# A nanobody against the sulfur carrier protein ThiS

The nanobody covers a largely hydrophobic stretch of strands on Shewanella ThiS, bordered by short helices and a loop with accessible backbone groups. All structures and binding effects described here come from computation, not measurement.

Target sequence: MKVRQVVNEGITVIEIHINGEPHQLAATISLTKLLKARHIEPQSIAVVVNEIIIPRSQWPQHQCEMGDVIELFSAVAGG

Starting nanobody: EVQLVESGGGLVQPGGSLRLSCAASGRTGTINYSGWFRQAPGQEREFVALISVSDRQTDYSDSAKGRFTISRDNAKNTVYLQMNSLKPEDTGVYFCAAKSRGSKQYDYWGQGTQVTVSS

The predicted pose of the binder on its target:
């Protein structure tokens, strides 16, 4: 027996992995928005998606999709 | 595990060139990306360039693009940063870094090499 109380039809939950940890997104977002939401300084990192380096010039157009494996190659803050 | 040793830093006049080297030793087979970061006095460490070991795709910071070139010699496990048209703003300690597949716990860093651009 199904119990249906779908309150928000059309909402897509997208799971991505960032540095090996799962994250849920309500919708596809660009790499630029993803980094901003995580409070990451763009000048401190490089981004790899599915083992492919994504040049920073492409970040505003690159949409994160279901199943993406994202690796952030980040600087360690100096002391 | 993996040790990274940078070399090639020094004093150069504006407009000059330097080539940095980063030699990797140890269990280097797990490294899938190598790159360069830099830190000026009183500033946060910032990204300069990254290269993929397998397919040699690259990314550059806005400040490096067009002037710096990252490359890799797989036989020597060595990554290079060719820096041309150097400016005083490029002054800082340059760190080599390497990332192993799948985990932050495999990120490795060298000790840094000083680059000074001054007339």
């Amino acid at each position: 027996m199904k119990v249906r109380q779908v309150v928000n039809e059309g909402i897509t939950v997208i799971e991505i992995h960032i540095n090996g940890e799962p994250h849920q997104l309500a919708a596809t977002i660009s790499l630029t928005k993803l980094l901003k939401a995580r409070h990451i300084e763009p000048q401190s990192i490089a981004v790899v998606v599915n083992e492919i380096i994504i040049p920073r010039s492409q970040w505003p157009q690159h949409q994160c999709e279901m199943g993406d494996v994202i690796e952030l190659f980040s600087a360690v803050a100096g002391g | 595990e993996v040790q990274l040793v940078e070399s090639g830093g020094g004093l150069v006049q504006p407009g000059g060139s330097l080539r940095l080297s980063c030699a990797a030793s140890g269990r280097t087979g797990t490294i899938n990306y190598s790159g360069w970061f830099r830190q000026a006095p009183g500033q946060e460490r910032e990204f300069v360039a990254l290269i993929s070991v397998s397919d040699r795709q690259t990314d550059y910071s806005d400040s490096a693009k067009g002037r710096f070139t990252i490359s890799r010699d797989n036989a020597k496990n060595t990554v290079y940063l060719q820096m041309n048209s150097l400016k005083p703003e490029d002054t800082g300690v340059y760190f080599c870094a390497a990332k192993s597949r799948g985990s932050k716990q495999y990120d490795y860093w060298g000790q840094g090499t000083q680059v000074t651009v001054s007339s």

Numbering is sequential along each chain and follows no antibody scheme. The target's A46, V48, I53 and F73 form the nonpolar middle of the site, flanked by acidic E51 and E71 and basic R56. The binder meets this surface with framework residues and all three CDR loops. Each step edits the best design so far, and only improvements are carried forward.

## Step 1: N32->H

Predicted affinity with N32->H shows no real departure from the starting design. In CDR1, asparagine has no steady target contact, and histidine only grazes target E51. Binder Y33 gains packing against E51, while binder Q57 loses its packing against target I53. The edit is not kept.

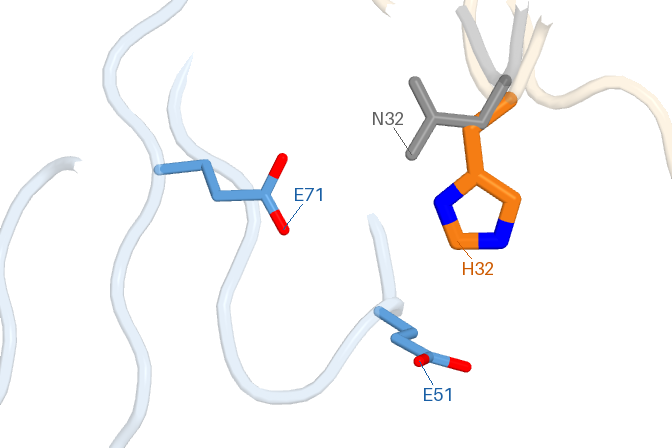
N32->H near target E51 and E71, with the old side chain gray, the new one orange and target residues blue. Only one of the repeated predictions is pictured each time, with dashes for its possible hydrogen bonds; only those that persist from model to model count as bonds in the text.

## Step 2: T58->I

In the T58->I variant, predicted recognition of the target improves, and the edit is carried forward. Both side chains at this CDR2 position merely brush target I53 and P55, so direct contacts do not explain the gain. Elsewhere, binder Q57 picks up target I52, and binder Y33 loses its packing against target F73.

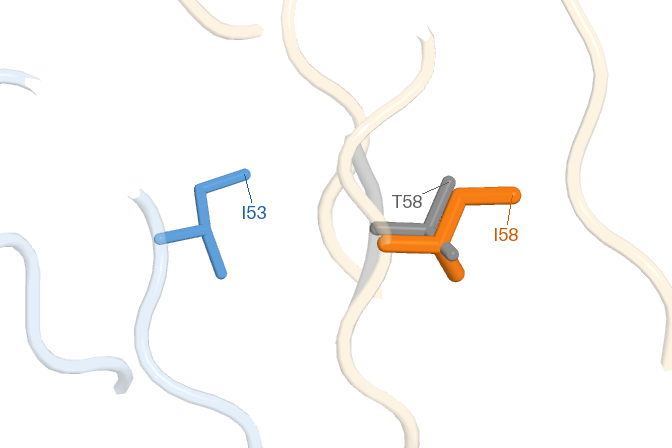
T58->I beside target I53.

## Step 3: Y33->D, L50->I and A98->M

With Y33->D, L50->I and A98->M together, engagement is expected to fade, and none is kept. In CDR1, Y33 lies against target V48 and I53 and hydrogen-bonds to the E51 backbone; aspartate trades all this for contact with target F73. Position 50 in CDR2 retains its partners, and position 98 in CDR3 remains marginal. A carboxylate on a nonpolar patch is a plausible cost, but no edit is isolated.

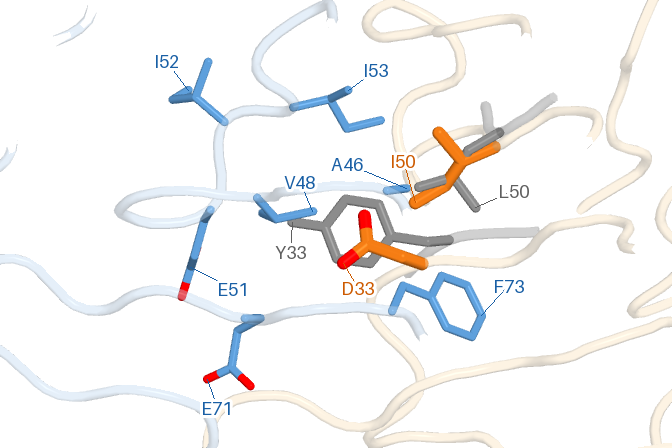
L50->I and Y33->D among target A46, V48, E51, I52, I53, E71 and F73.

## Step 4: Q57->S

Predicted affinity with Q57->S improves greatly over the best design so far, and serine is kept. Before the edit, this CDR2 glutamine rests against target I52 and I53. Serine packs against I53 and hydrogen-bonds to its backbone, while binder R101 gains a salt bridge to target E51. A short polar side chain seems well matched to a backbone this close.

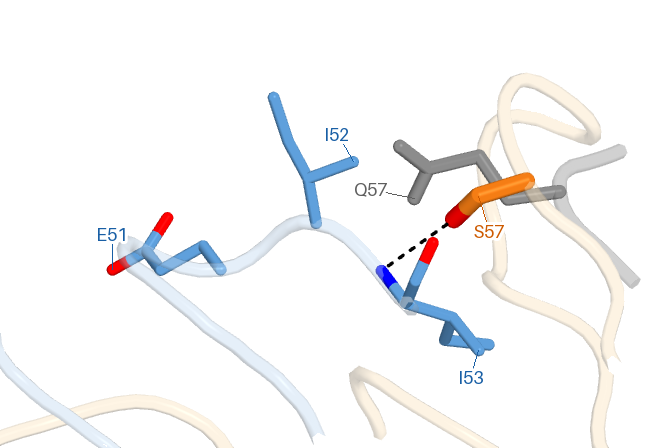
Q57->S beside target E51, I52 and I53.

## Step 5: Y33->F

In the Y33->F variant, modelled recognition is poorer than in the best design so far, so tyrosine stays. Phenylalanine preserves the packing against target V48, E51 and I53, but without a hydroxyl it cannot hydrogen-bond to the E51 backbone. That lost bond is the likely cost.

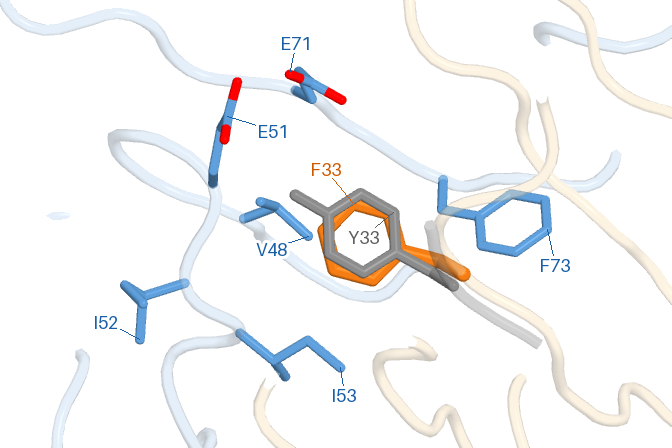
Y33->F among target V48, E51, I52, I53, E71 and F73.

## Step 6: S103->G

The S103->G variant's engagement is predicted to weaken, and the edit is dropped. This CDR3 serine has no steady target partner, and glycine scarcely reaches target N19. The contacts do not explain the decline, though glycine may make the loop more flexible.

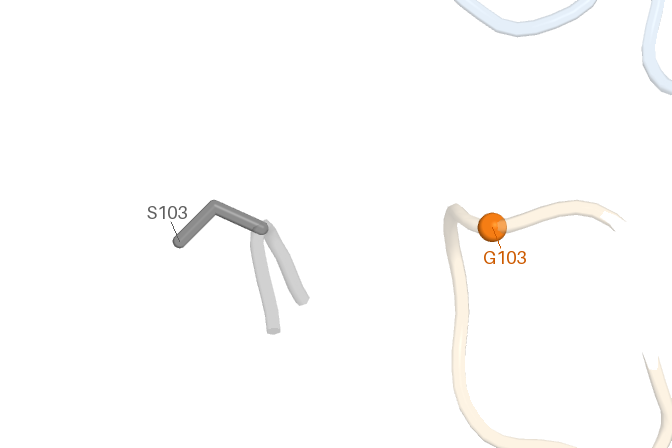
S103->G with the old binder laid onto the new pose and no target residue close enough to draw.

## Step 7: N32->R

Computed affinity with N32->R stays about level with the best design so far, and asparagine remains. Arginine could in principle pair with nearby target E51, but neither the old nor the new CDR1 side chain makes a lasting contact.

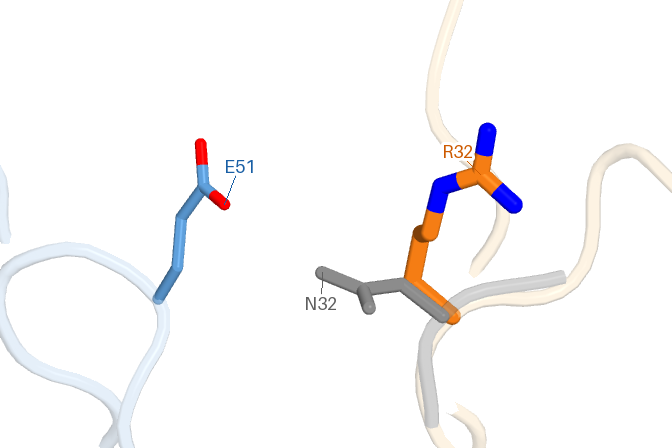
N32->R near target E51.

## Step 8: D107->T

In the D107->T variant, predicted recognition roughly equals that of the best design so far, which stands. The CDR3 aspartate skims target F73, whereas threonine has no steady contact. The salt bridge from binder R101 to target E51 also disappears, suggesting that this pairing is not essential.

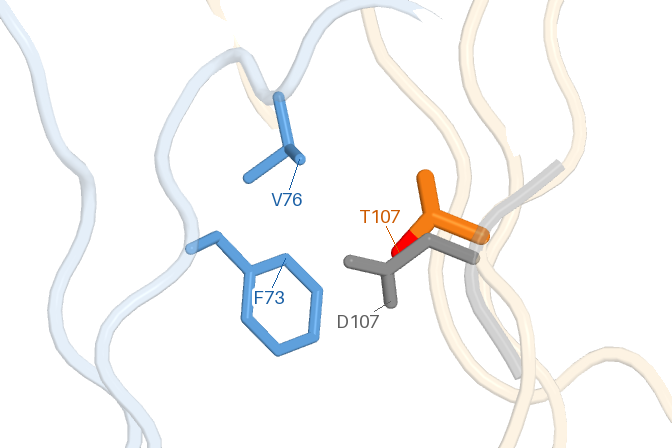
D107->T near target F73 and V76.

## Step 9: Y33->L

With Y33->L, engagement is expected to fall sharply, and the edit is discarded. Leucine still meets target V48 and I53 and adds F73, but loses both the packing against E51 and the bond to its backbone. The decline exceeds that with phenylalanine, suggesting that the broad aromatic ring matters as well as the hydroxyl.

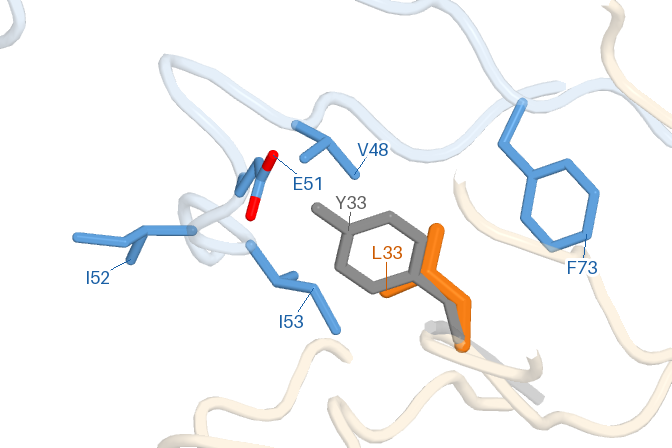
Y33->L among target V48, E51, I52, I53 and F73.

## Step 10: S52->Y

Predicted affinity with S52->Y drops far below that of the best design so far, so serine stays. This CDR2 residue lightly touches target I53, and tyrosine adds only a glancing contact with E51. Such faint contacts do not account for the loss; the large ring may disturb how CDR2 sits against the target loop.

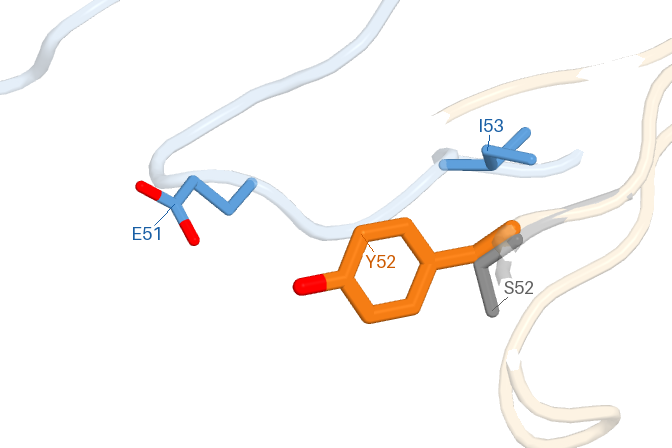
S52->Y beside target E51 and I53.

## Step 11: S57->F

In the S57->F variant, modelled recognition is far poorer, and the edit is rejected. Phenylalanine lies against target I52 and I53 but cannot make serine's hydrogen bond to the I53 backbone. Its contacts resemble those of the glutamine replaced in step 4, which suggests that extra packing here is no substitute for a close polar fit.

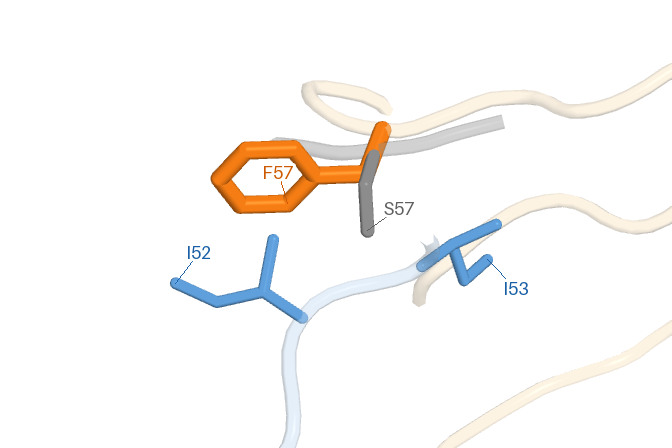
S57->F beside target I52 and I53.

## Step 12: R56->K

With R56->K in the binder's CDR2, engagement is expected to remain steady, and arginine is retained. The edit conserves the positive charge, and neither side chain holds a contact with the target, so little appears to be at stake.

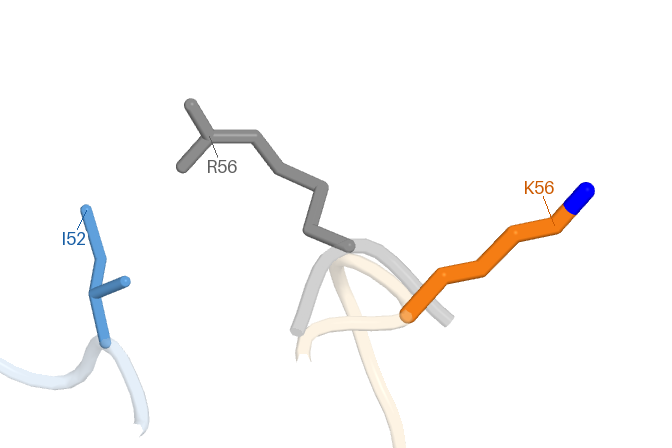
The binder's R56->K near target I52.

## Step 13: L50->M

Computed affinity with L50->M declines from the best design so far, and leucine stays. Both residues sit against target A46, I53 and F73, and binder Y106 even gains packing against target F73 and S74. The contacts leave the decline unexplained, but flexible methionine may fill this space less snugly than leucine.

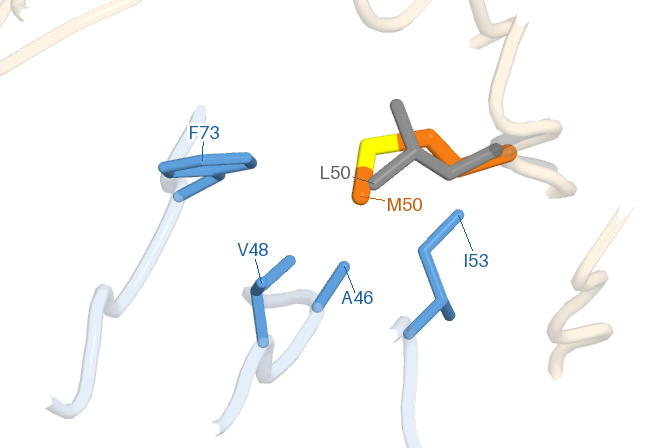
L50->M among target A46, V48, I53 and F73.

## Step 14: Y33->F, D55->N and G102->S

In the variant combining Y33->F, D55->N and G102->S, predicted recognition improves over the best design so far, and all three are carried forward. F33 keeps the packing against target V48, E51 and I53 but again loses the hydrogen bond to the E51 backbone. In CDR2, N55 now bonds to that backbone, where aspartate had no steady contact. Position 102 in CDR3 stays off the target, and binder S57 adds packing against target I52.

Since Y33->F alone was unfavorable, its companions presumably compensate. The asparagine amide may replace the tyrosine hydroxyl as a hydrogen-bond donor, although no variant separates D55->N from G102->S.

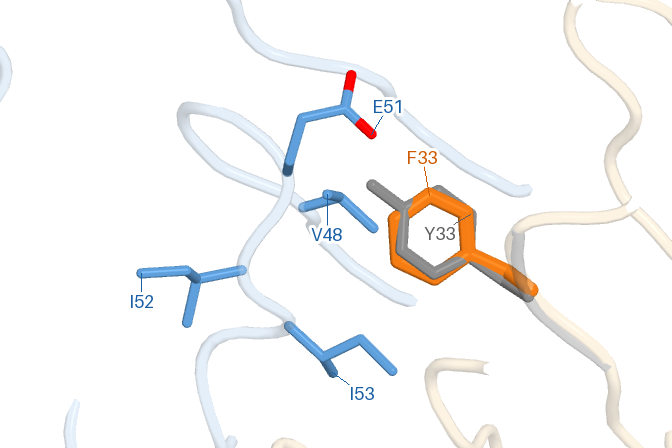
Y33->F among target V48, E51, I52 and I53.

## Step 15: L50->I

The L50->I variant's engagement is predicted to fade, and the edit is not kept. Isoleucine meets the same target A46, I53 and F73, but the surroundings shift. Binder F33 and Y106 gain target F73, and binder K104 gains target N19. In the framework, F37 loses target F73, while F47 loses target I45 and its backbone hydrogen bond with target Q43. Branching nearer the main chain may unsettle the framework's fit.

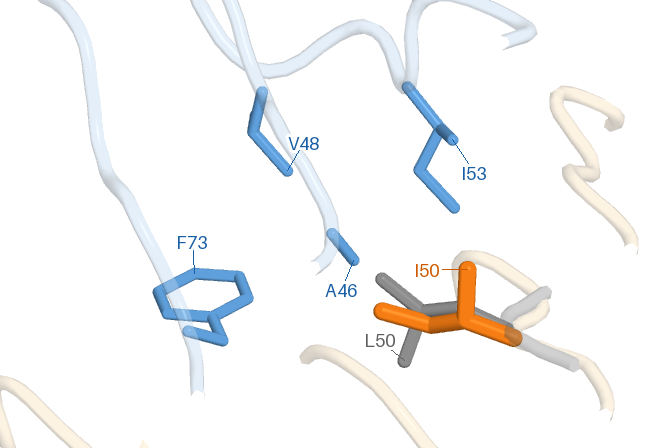
L50->I among target A46, V48, I53 and F73.

## Step 16: D59->V

Predicted affinity with D59->V declines steeply, and aspartate stays. This CDR2 aspartate packs against target P55 and holds target R56 through both a salt bridge and a hydrogen bond to its backbone. Valine's side chain can make neither polar interaction, which probably explains the loss. The variant cannot be placed reliably on the target, so its contacts are unknown.

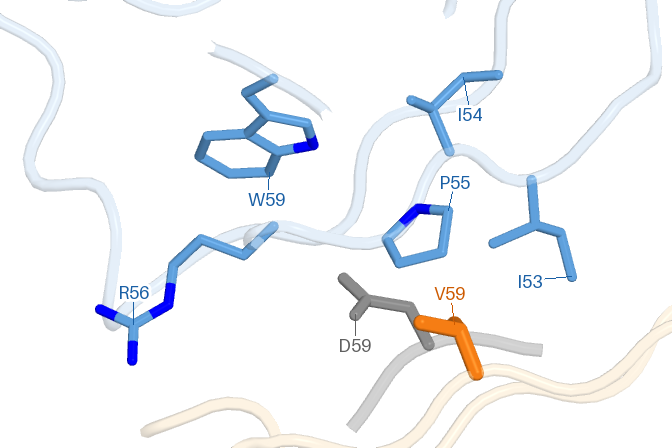
D59->V near target I53, I54, P55, R56 and W59.

## The resulting design

The best design overall comes from step 14 and carries Y33->F, D55->N, Q57->S, T58->I and G102->S. It is predicted to bind far better than the start, and its interface is modelled with confidence.

Final nanobody: EVQLVESGGGLVQPGGSLRLSCAASGRTGTINFSGWFRQAPGQEREFVALISVSNRSIDYSDSAKGRFTISRDNAKNTVYLQMNSLKPEDTGVYFCAAKSRSSKQYDYWGQGTQVTVSS

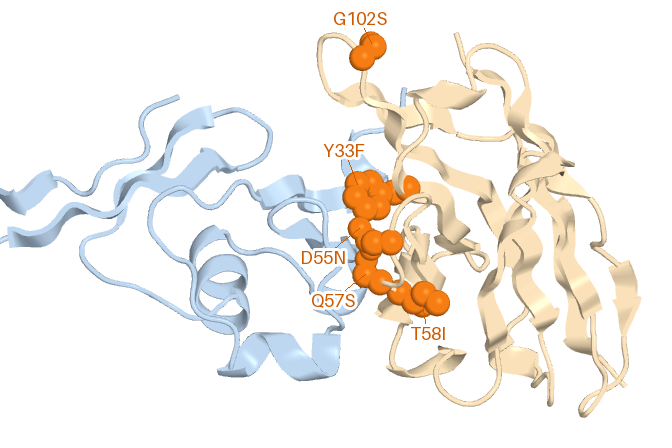
The whole final complex, with the target pale blue, the binder pale orange and side chains that differ from the start as orange spheres.

## What ThiS wants from a binder

The predictions favor a well-shaped hydrophobic center: an aromatic ring at binder position 33 over target V48 and I53, and leucine at 50 against target A46, I53 and F73. Framework F37, F47 and W109 extend this cover, though they are untested by edits. Isoleucine is favored over threonine at 58, for reasons the contacts leave open.

Around that center, the predictions favor polar partners for the target backbone. Binder S57 serves target I53, binder Y33 or N55 serves target E51, and binder D59 serves target R56 while also pairing with its charge. The edits tried at binder positions 32, 56 and 107 make little predicted difference.

The predictions argue against bulky rings at binder positions 52 and 57, methionine or isoleucine at 50, and glycine at 103. They also disfavor removing the ring at 33, giving up the carboxylate at 59, or leaving the target's E51 backbone without a hydrogen-bond partner.